Substitutions in a minibinder against a TetR family regulator

The binder covers a mostly helical surface, with an adjoining loop, on a TetR family transcriptional regulator from the Terrabacteria group. All structures and outcomes here come from a structural model, so they are plausible predictions that nobody has measured.

Target sequence: MAEPLTKEEILDAAEQVFRRFGLEKTSVVDVARLLNVSHGTLYRHYASKAELREAVAGRWLKSVSVPLSKIINEELSPVDKVKKWLNALITVKKTKAAEDPELFAVYSALAEDSVEIIKSHIHDLITQLEKIIEEGMKHKDVNTDNPHSLAAAIFYATARFHHPALSKEWSSPDIDKEFQLVWGLIQSGLKN

Starting binder: MSTLDRLEEVAQRRNDMVAFAIVSFLRALGDEDTDELEEIRRALDDGDEDRALEVAERKMIRGM

Computed backbone of the complex, before any changes:
């Protein structure tokens, strides 16, 4: 029986190779060797090292963005959705950093290397938040004449709590208190 | 006056809350002598405030 190799199996193997040998030394051949498949078999899925790196990075970023997008359709007030969305983003980043620091470092390095993929990801996140804000405008819970700019401002203003470059600060005993202060300002700004 | 101080003045004059947030983050990041900070400085010297803010945002999203 010859079951086709799945993209998920390839990406799982690529993650293991990246963790073990680093991004610079990884090749498509190394991933094929780990999977015990021919080089040609793997090339049918990913034609280059760059394409494989982008696919691995993209899957990681979607593991953050896809669950967040489900909050948009929950039965909560728009202001509560903004808070839940921010807490969920912060929690997923903290969890990934705590559960697998080596893999988290690999993904941080991939993100540093691939500005266009990160730009697209950030646009998706801000767009999700914008949709919640637009709902709030319709319900008169949020007062703004520029929902995109407000979404971007909120996203960037909370970056200390979810940007990997500041992950060393996430274990501070005061981090939760500091978030609540920032949230208080955001909540006040949403209603006015 | 530092490059980030100059950029903050642009954000303040424009009443641009996104730009304020970006500048605040870049201060917390603490990176110095980067190509992006030099590019921001040159854009400000040329009076190209839009370019300066664009570079700052690009710097901020790097690694997210």
């Amino acid at each position: 029986m010859a079951e086709p190799l799945t993209k998920e199996e390839i990406l799982d193997a690529a993650e293991q190779v990246f963790r073990r040998f680093g991004l610079e030394k990884t090749s498509v051949v190394d991933v094929a060797r780990l999977l015990n498949v021919s080089h040609g078999t793997l090339y049918r899925h990913y034609a280059s090292k760059a394409e494989l790196r982008e696919a691995v990075a993209g899957r990681w970023l979607k593991s953050v963005s896809v669950p967040l997008s489900k909050i948009i359709n929950e039965e909560l007030s728009p202001v509560d959705k903004v808070k839940k969305w921010l807490n969920a983003l912060i929690t997923v980043k903290k969890t990934k950093a705590a559960e697998d620091p080596e893999l988290f470092a690999v993904y941080s390095a991939l993100a540093e290397d691939s500005v266009e993929i990160i730009k697209s990801h950030i646009h998706d996140l801000i767009t999700q938040l914008e949709k919640i804000i637009e709902e709030g405008m319709k319900h008169k819970d949020v007062n703004t004449d520029n929902p995109h700019s407000l979404a971007a401002a909120i996203f960037y203003a909370t970056a200390r709590f979810h940007h990997p470059a500041l992950s060393k600060e996430w274990s501070s005993p005061d981090i939760d208190k500091e978030f609540q202060l920032v949230w208080g300002l955001i909540q006040s700004g949403l209603k006015n | 006056m530092s490059t980030l101080d100059r950029l903050e003045e642009v954000a303040q004059r424009r009443n641009d809350m996104v730009a304020f947030a970006i500048v605040s983050f870049l201060r917390a990041l603490g990176d110095e002598d980067t190509d992006e900070l030099e590019e921001i400085r040159r854009a400000l010297d040329d009076g190209d405030e839009d370019r300066a803010l664009e570079v700052a945002e690009r710097k901020m999203i790097r690694g997210m």

Residues numbered up to 64 belong to the binder, and higher numbers to the target. Each trial modifies the working design, the best so far, and is compared with it.

Trial 1. Problem: Ala21, in binder helix 2, packs against Tyr156 and Ala157, while Arg62, in the tail, grazes Glu112 and His163. What does Ala21Tyr/Arg62Tyr do? Solution: It ranks far worse, and the model cannot place the binder reliably. A ring may not fit where alanine sat, though either substitution could be responsible.

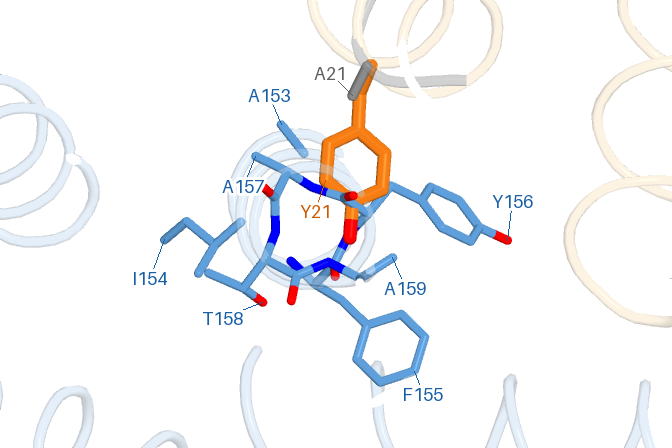
Ala21Tyr overlaid on the earlier pose near Tyr156 and Ala157, with the old side chain gray, the new one orange and target residues blue. In every panel, a dashed line is a polar contact in that particular model; the text follows the consensus of the predictions, so the two can differ.

Trial 2. Problem: In helix 4, Glu57 and Met60 lie against Tyr156, with hydrogen bonds from Glu57 to Tyr156 and Met60's backbone to His163. The terminal Met64 contacts Ile122, Phe155 and His163, and its backbone hydrogen-bonds to Lys93. How does Glu57Gln/Met60Gln/Met64Arg fare? Solution: It comes out far behind in the prediction, with no dependable pose. Replacing both methionines with polar residues probably sacrifices hydrophobic packing.

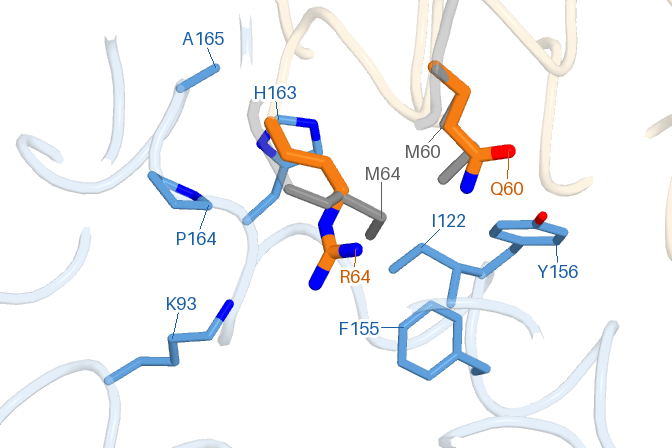
Met64Arg and Met60Gln overlaid on the earlier pose near Ile122, Phe155, Tyr156 and His163.

Trial 3. Problem: Val18, in helix 2, sits against Ser149, Ala152, Ala153 and Tyr156. What follows from Val18Tyr? Solution: The design ranks far worse, and its placement is uncertain. The helices probably approach too closely here to admit a ring.

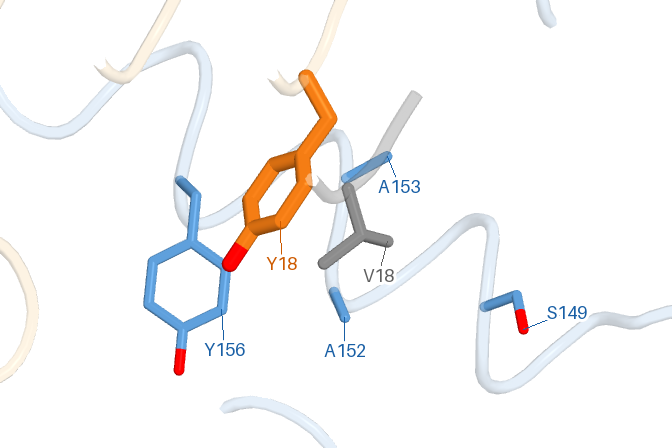
Val18Tyr beside Ser149, Ala152, Ala153 and Tyr156.

Trial 4. Problem: Gly63, in the tail, brushes Ser108, Ala111, Glu112, His163 and Pro164. What about Gly63Val? Solution: It falls far behind in the prediction, leaving no credible pose. The tail may need glycine's small size or its unusual backbone freedom.

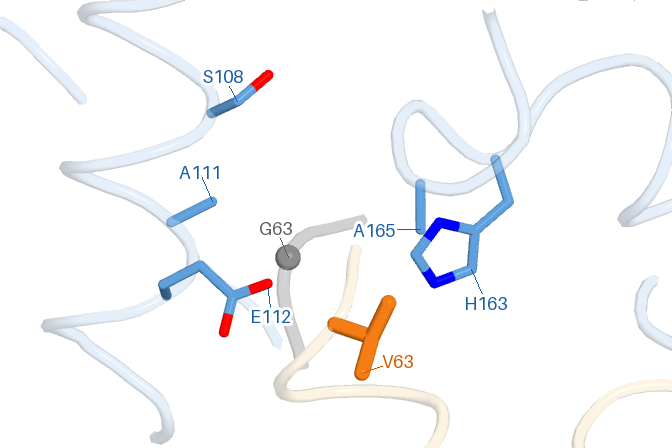
Gly63Val overlaid on the earlier pose near Ser108, Ala111, Glu112 and His163.

Trial 5. Problem: Phe25, in helix 2, rests on Ala159, His163 and Leu166. Arg58, in helix 4, has no lasting target contact, and Arg62 only light ones. How does Phe25His/Arg58Tyr/Arg62Ile compare? Solution: It ranks far worse, without a settled arrangement. Polar histidine may suit this largely hydrophobic patch poorly, but its effect is not isolated.

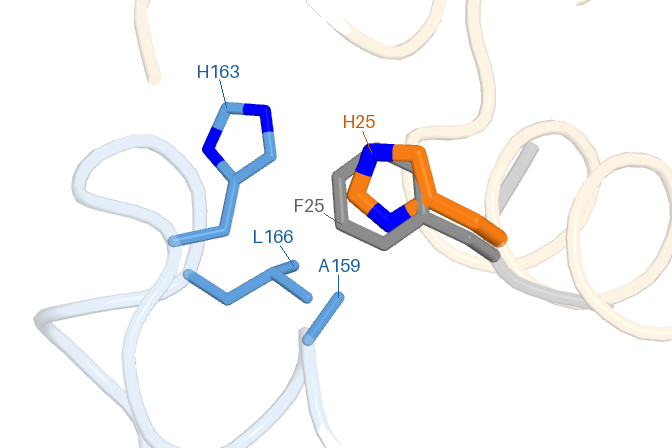
Phe25His beside Ala159, His163 and Leu166.

Trial 6. Problem: Val18 and Met60 both pack against Tyr156. What happens with Val18Leu/Met60Leu? Solution: The pair comes out far behind in the prediction and cannot be positioned confidently. Both sites stay hydrophobic, so shape is the likely difficulty: leucine is longer than valine and, unlike methionine, branched.

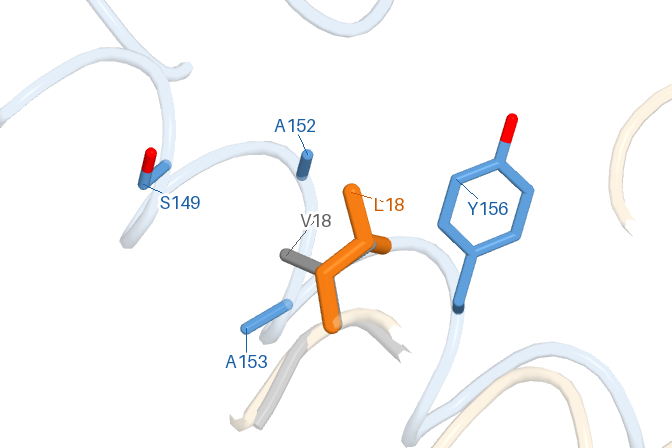
Val18Leu beside Ser149, Ala152, Ala153 and Tyr156.

Trial 7. Problem: Neither Thr3, in helix 1, nor Arg58 holds a steady target contact. What does Thr3Val/Arg58Glu do? Solution: It ranks better and becomes the working design. Glu58 packs against Lys119 and forms a salt bridge with it, while Val3 stays clear of the target. Reversing the charge beside a lysine plausibly helps, although Val3 may contribute.

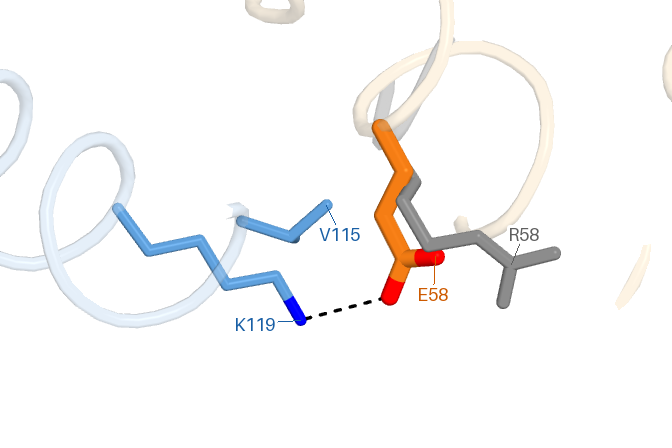
Arg58Glu beside Val115 and Lys119.

Trial 8. Problem: Leu29, in helix 2, just reaches Ala165. How does Leu29Tyr fare? Solution: It comes out ahead in the prediction and is carried forward. Tyr29 packs against Arg160 and Leu166, though Ala21 loses contact with Ala157. The larger ring seems to span a gap that leucine left open.

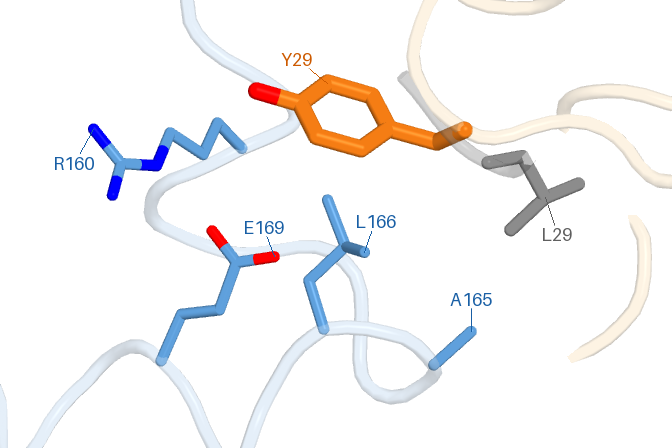
Leu29Tyr beside Arg160, Ala165, Leu166 and Glu169.

Trial 9. Problem: Ala21 touches Tyr156, Phe25 covers Ala159, His163 and Leu166, and Ile61, in helix 4, meets Ile118, Lys119, Ile122 and Tyr156. What comes of Ala21Met/Phe25Gln/Ile61Thr? Solution: It ranks far worse. Met21 adds Ala157 and Met64 gains Ala159, but Gln25 touches only Tyr156, and Thr61 loses Ile118 and Lys119. The reduced hydrophobic packing at 25 and 61 probably outweighs the additions.

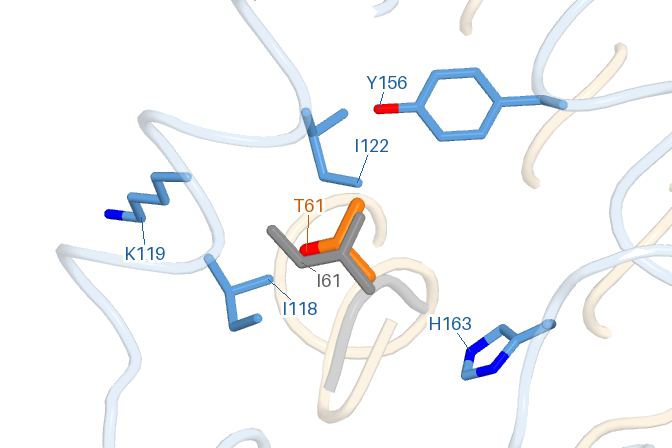
Ile61Thr beside Ile118, Lys119, Ile122 and Tyr156.

Trial 10. Problem: Ala21 lies against Tyr156, while Glu58 contacts Val115 and pairs with Lys119. What about Ala21Arg/Glu58Pro? Solution: The prediction puts it far behind, with no trustworthy pose. Proline removes the negative charge and may distort helix 4, and arginine could crowd position 21.

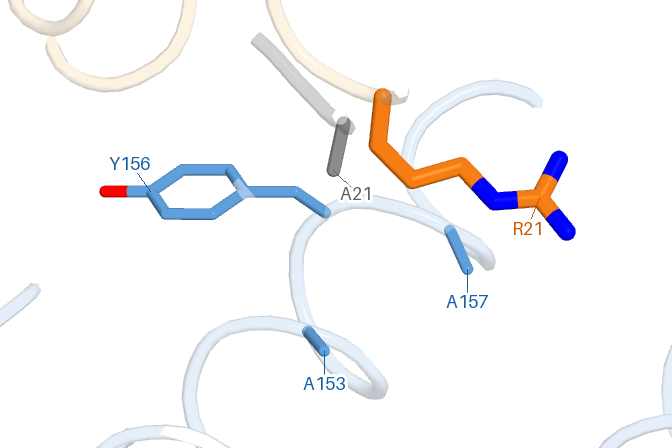
Ala21Arg beside Ala153, Tyr156 and Ala157.

Trial 11. Problem: Ala21 contacts Tyr156, while Ile40 and Asp46, in helix 3, have no regular target partner. How does Ala21Val/Ile40Ala/Asp46Ala compare? Solution: It ranks better, and all three substitutions enter the working design. Val21 reaches Tyr156 and Ala157, and the new alanines stay off the interface. Valine may fill the space snugly, but Met21 reached the same residues, and the alanines could act through the fold.

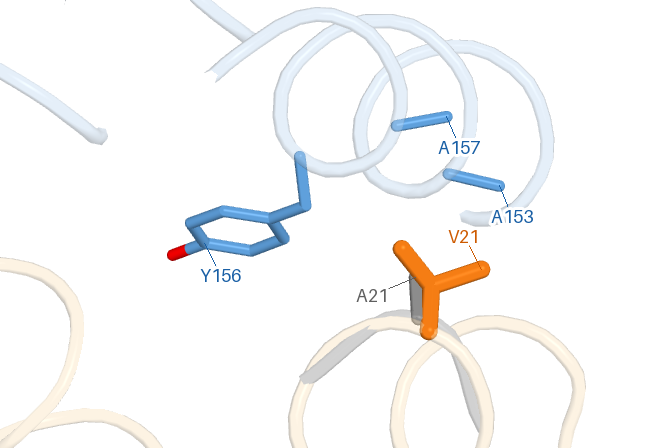
Ala21Val beside Ala153, Tyr156 and Ala157.

Trial 12. Problem: Arg62 now packs against Glu112 and hydrogen-bonds to its backbone, Gly63 skims the surface, and Met64 keeps its original contacts. What does Arg62Asn/Gly63Met/Met64Gly do? Solution: It lands far behind in the prediction, and its position is unresolved. Moving methionine back one place apparently fails to replace its packing, though the loss of Arg62 or Gly63 could also matter.

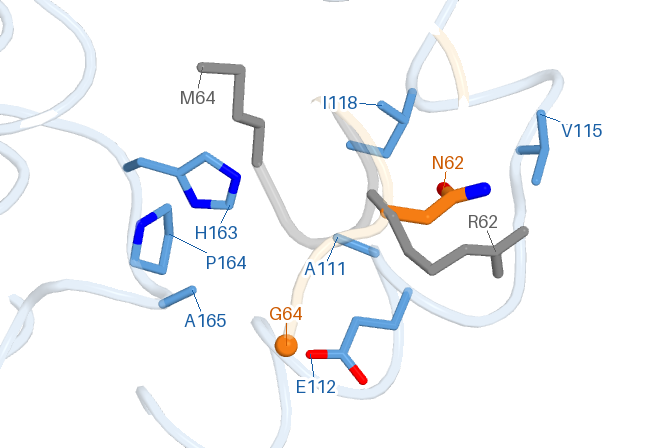
Met64Gly and Arg62Asn overlaid on the earlier pose near Glu112, Ile118 and His163.

Trial 13. Problem: Met64 nestles among Ile122, Phe155 and His163. What happens with Met64Arg alone? Solution: It ranks far worse, with no reliable placement. Arginine is also long and flexible, but its charge probably suits this hydrophobic site badly. This substitution could by itself account for trial 2.

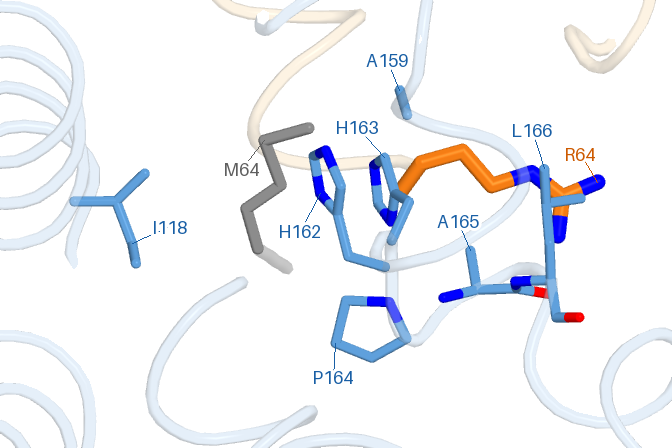
Met64Arg overlaid on the earlier pose near Ala159, His162 and His163.

Trial 14. Problem: Glu9, in helix 1, makes no persistent target contact, and Met17, in helix 2, packs against Ala153. How does Glu9Met/Met17Ile fare? Solution: It comes out about level in the prediction, so the working design stays. Met9 finds no partner and Ile17 only grazes Ala153, suggesting that this contact matters little.

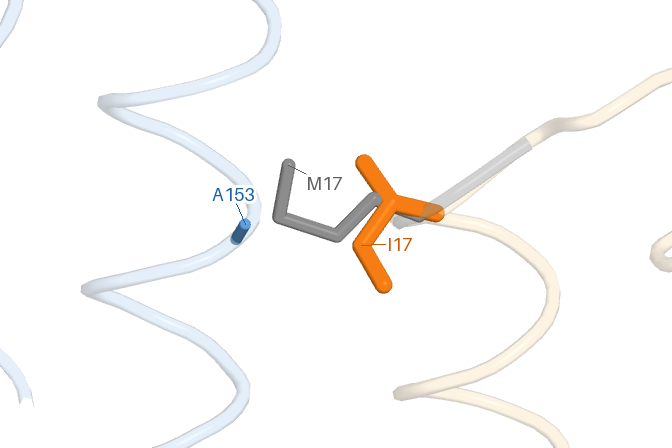
Met17Ile beside Ala153.

Trial 15. Problem: Val18 and its helix neighbor Ile22 both meet Tyr156, and Gly63 lightly touches the target. What follows from Val18Met/Ile22Val/Gly63Ser? Solution: The variant ranks far worse, lacking a convincing pose. Enlarging 18 or 63 may again cause crowding, while the shorter Val22 could loosen packing against Tyr156.

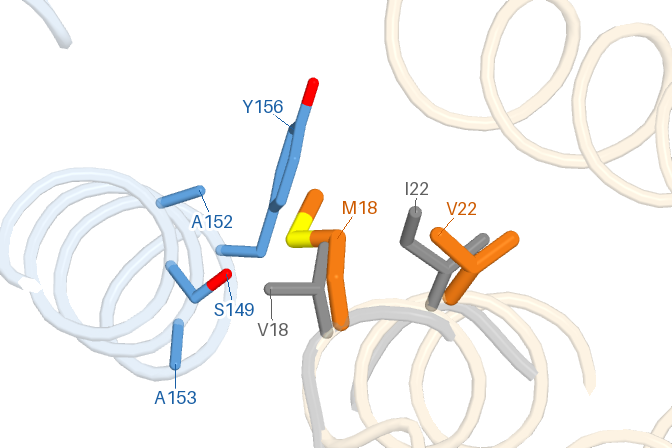
Val18Met and Ile22Val overlaid on the earlier pose near Ser149, Ala152, Ala153 and Tyr156.

Trial 16. Problem: Gly63 runs close to His163 and Pro164, and Met64 contacts Ile122, Phe155 and His163. What about Gly63Lys/Met64Asp? Solution: It trails far behind in the prediction, and the model settles on no clear arrangement. Lysine may not fit, and aspartate would be costly to bury.

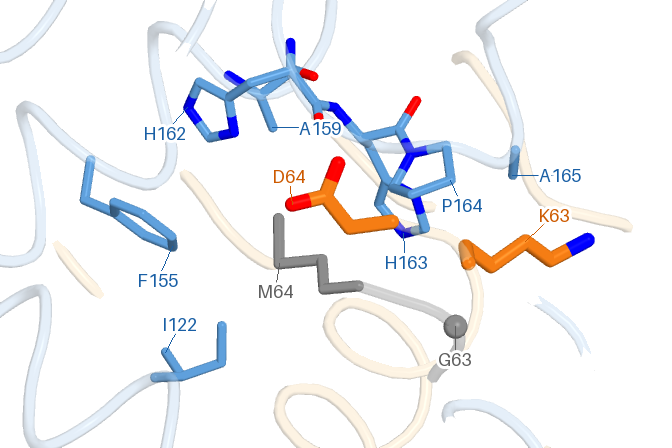
Met64Asp and Gly63Lys overlaid on the earlier pose near Ile122, Phe155, His163 and Pro164.

Trial 17. Problem: Met64 combines side-chain packing with a backbone hydrogen bond to Lys93. What does Met64Ile do? Solution: It ranks far worse. Ile64 loses those contacts and merely brushes Ala165, while Ile61 leaves Tyr156 and Arg62 gains Val115. Hydrophobicity alone seems insufficient, and the site probably needs methionine's unbranched reach.

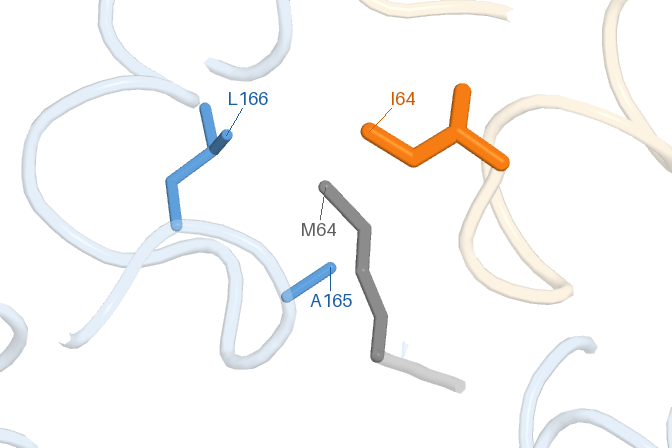
Met64Ile near Ala165 and Leu166, with the old binder overlaid on the new pose.

Trial 18. Problem: Phe25 covers Ala159, His163 and Leu166, Tyr29 touches Leu166, and Glu58 lies against Val115 and Lys119, forming a salt bridge with the latter. How does Phe25Trp/Tyr29Ile/Glu58Trp compare? Solution: It comes out far behind in the prediction. Trp25 keeps only His163, and Ile29 has no steady contact. Trp58 retains the packing, but the salt bridges from both 58 and Glu54 to Lys119 vanish. These losses probably combine.

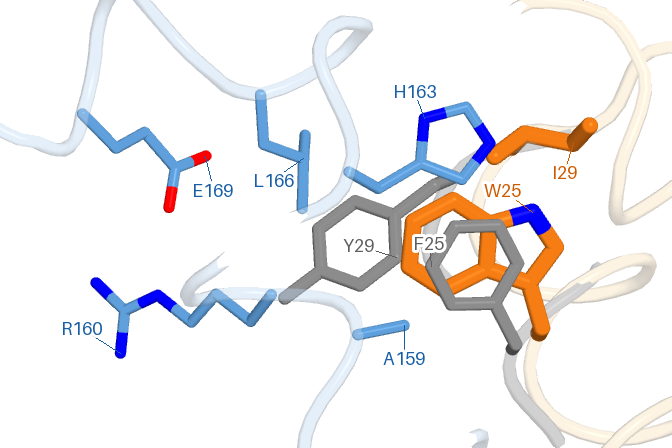
Phe25Trp and Tyr29Ile beside Ala159, Arg160, His163 and Leu166.

The best design is the one from trial 11, carrying Thr3Val/Ala21Val/Leu29Tyr/Ile40Ala/Asp46Ala/Arg58Glu. It ranks far better than the start, and its interface is predicted with confidence.

Final binder: MSVLDRLEEVAQRRNDMVAFVIVSFLRAYGDEDTDELEEARRALDAGDEDRALEVAEEKMIRGM

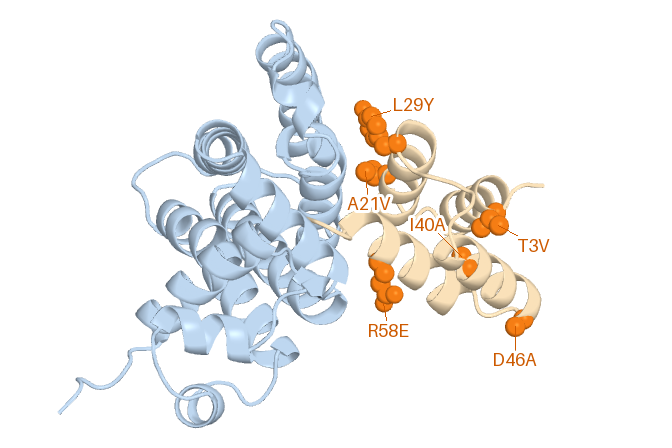
The final complex, with the target pale blue, the binder pale orange and side chains that differ from the start as orange spheres.

The predictions favor close hydrophobic packing around the target's Tyr156, supplied by the binder's Val18, Val21, Ile22, Met60 and Ile61, with a hydrogen bond from Glu57. They favor phenylalanine at 25 and tyrosine at 29 against the target's loop around Leu166, and glutamates at 54 and 58 facing its Lys119. In the tail, they favor Arg62 beside Glu112, glycine at 63, and methionine at 64 reaching Ile122 and Phe155.

The clearest things to avoid, each tried alone, are tyrosine at 18, valine at 63, and arginine or isoleucine at 64. Combined substitutions argue less firmly against any enlargement of 18 or 63, long or bulky residues at 21, polar residues at 25, 60 or 61, tryptophan at 25, and losing the negative charge at 58.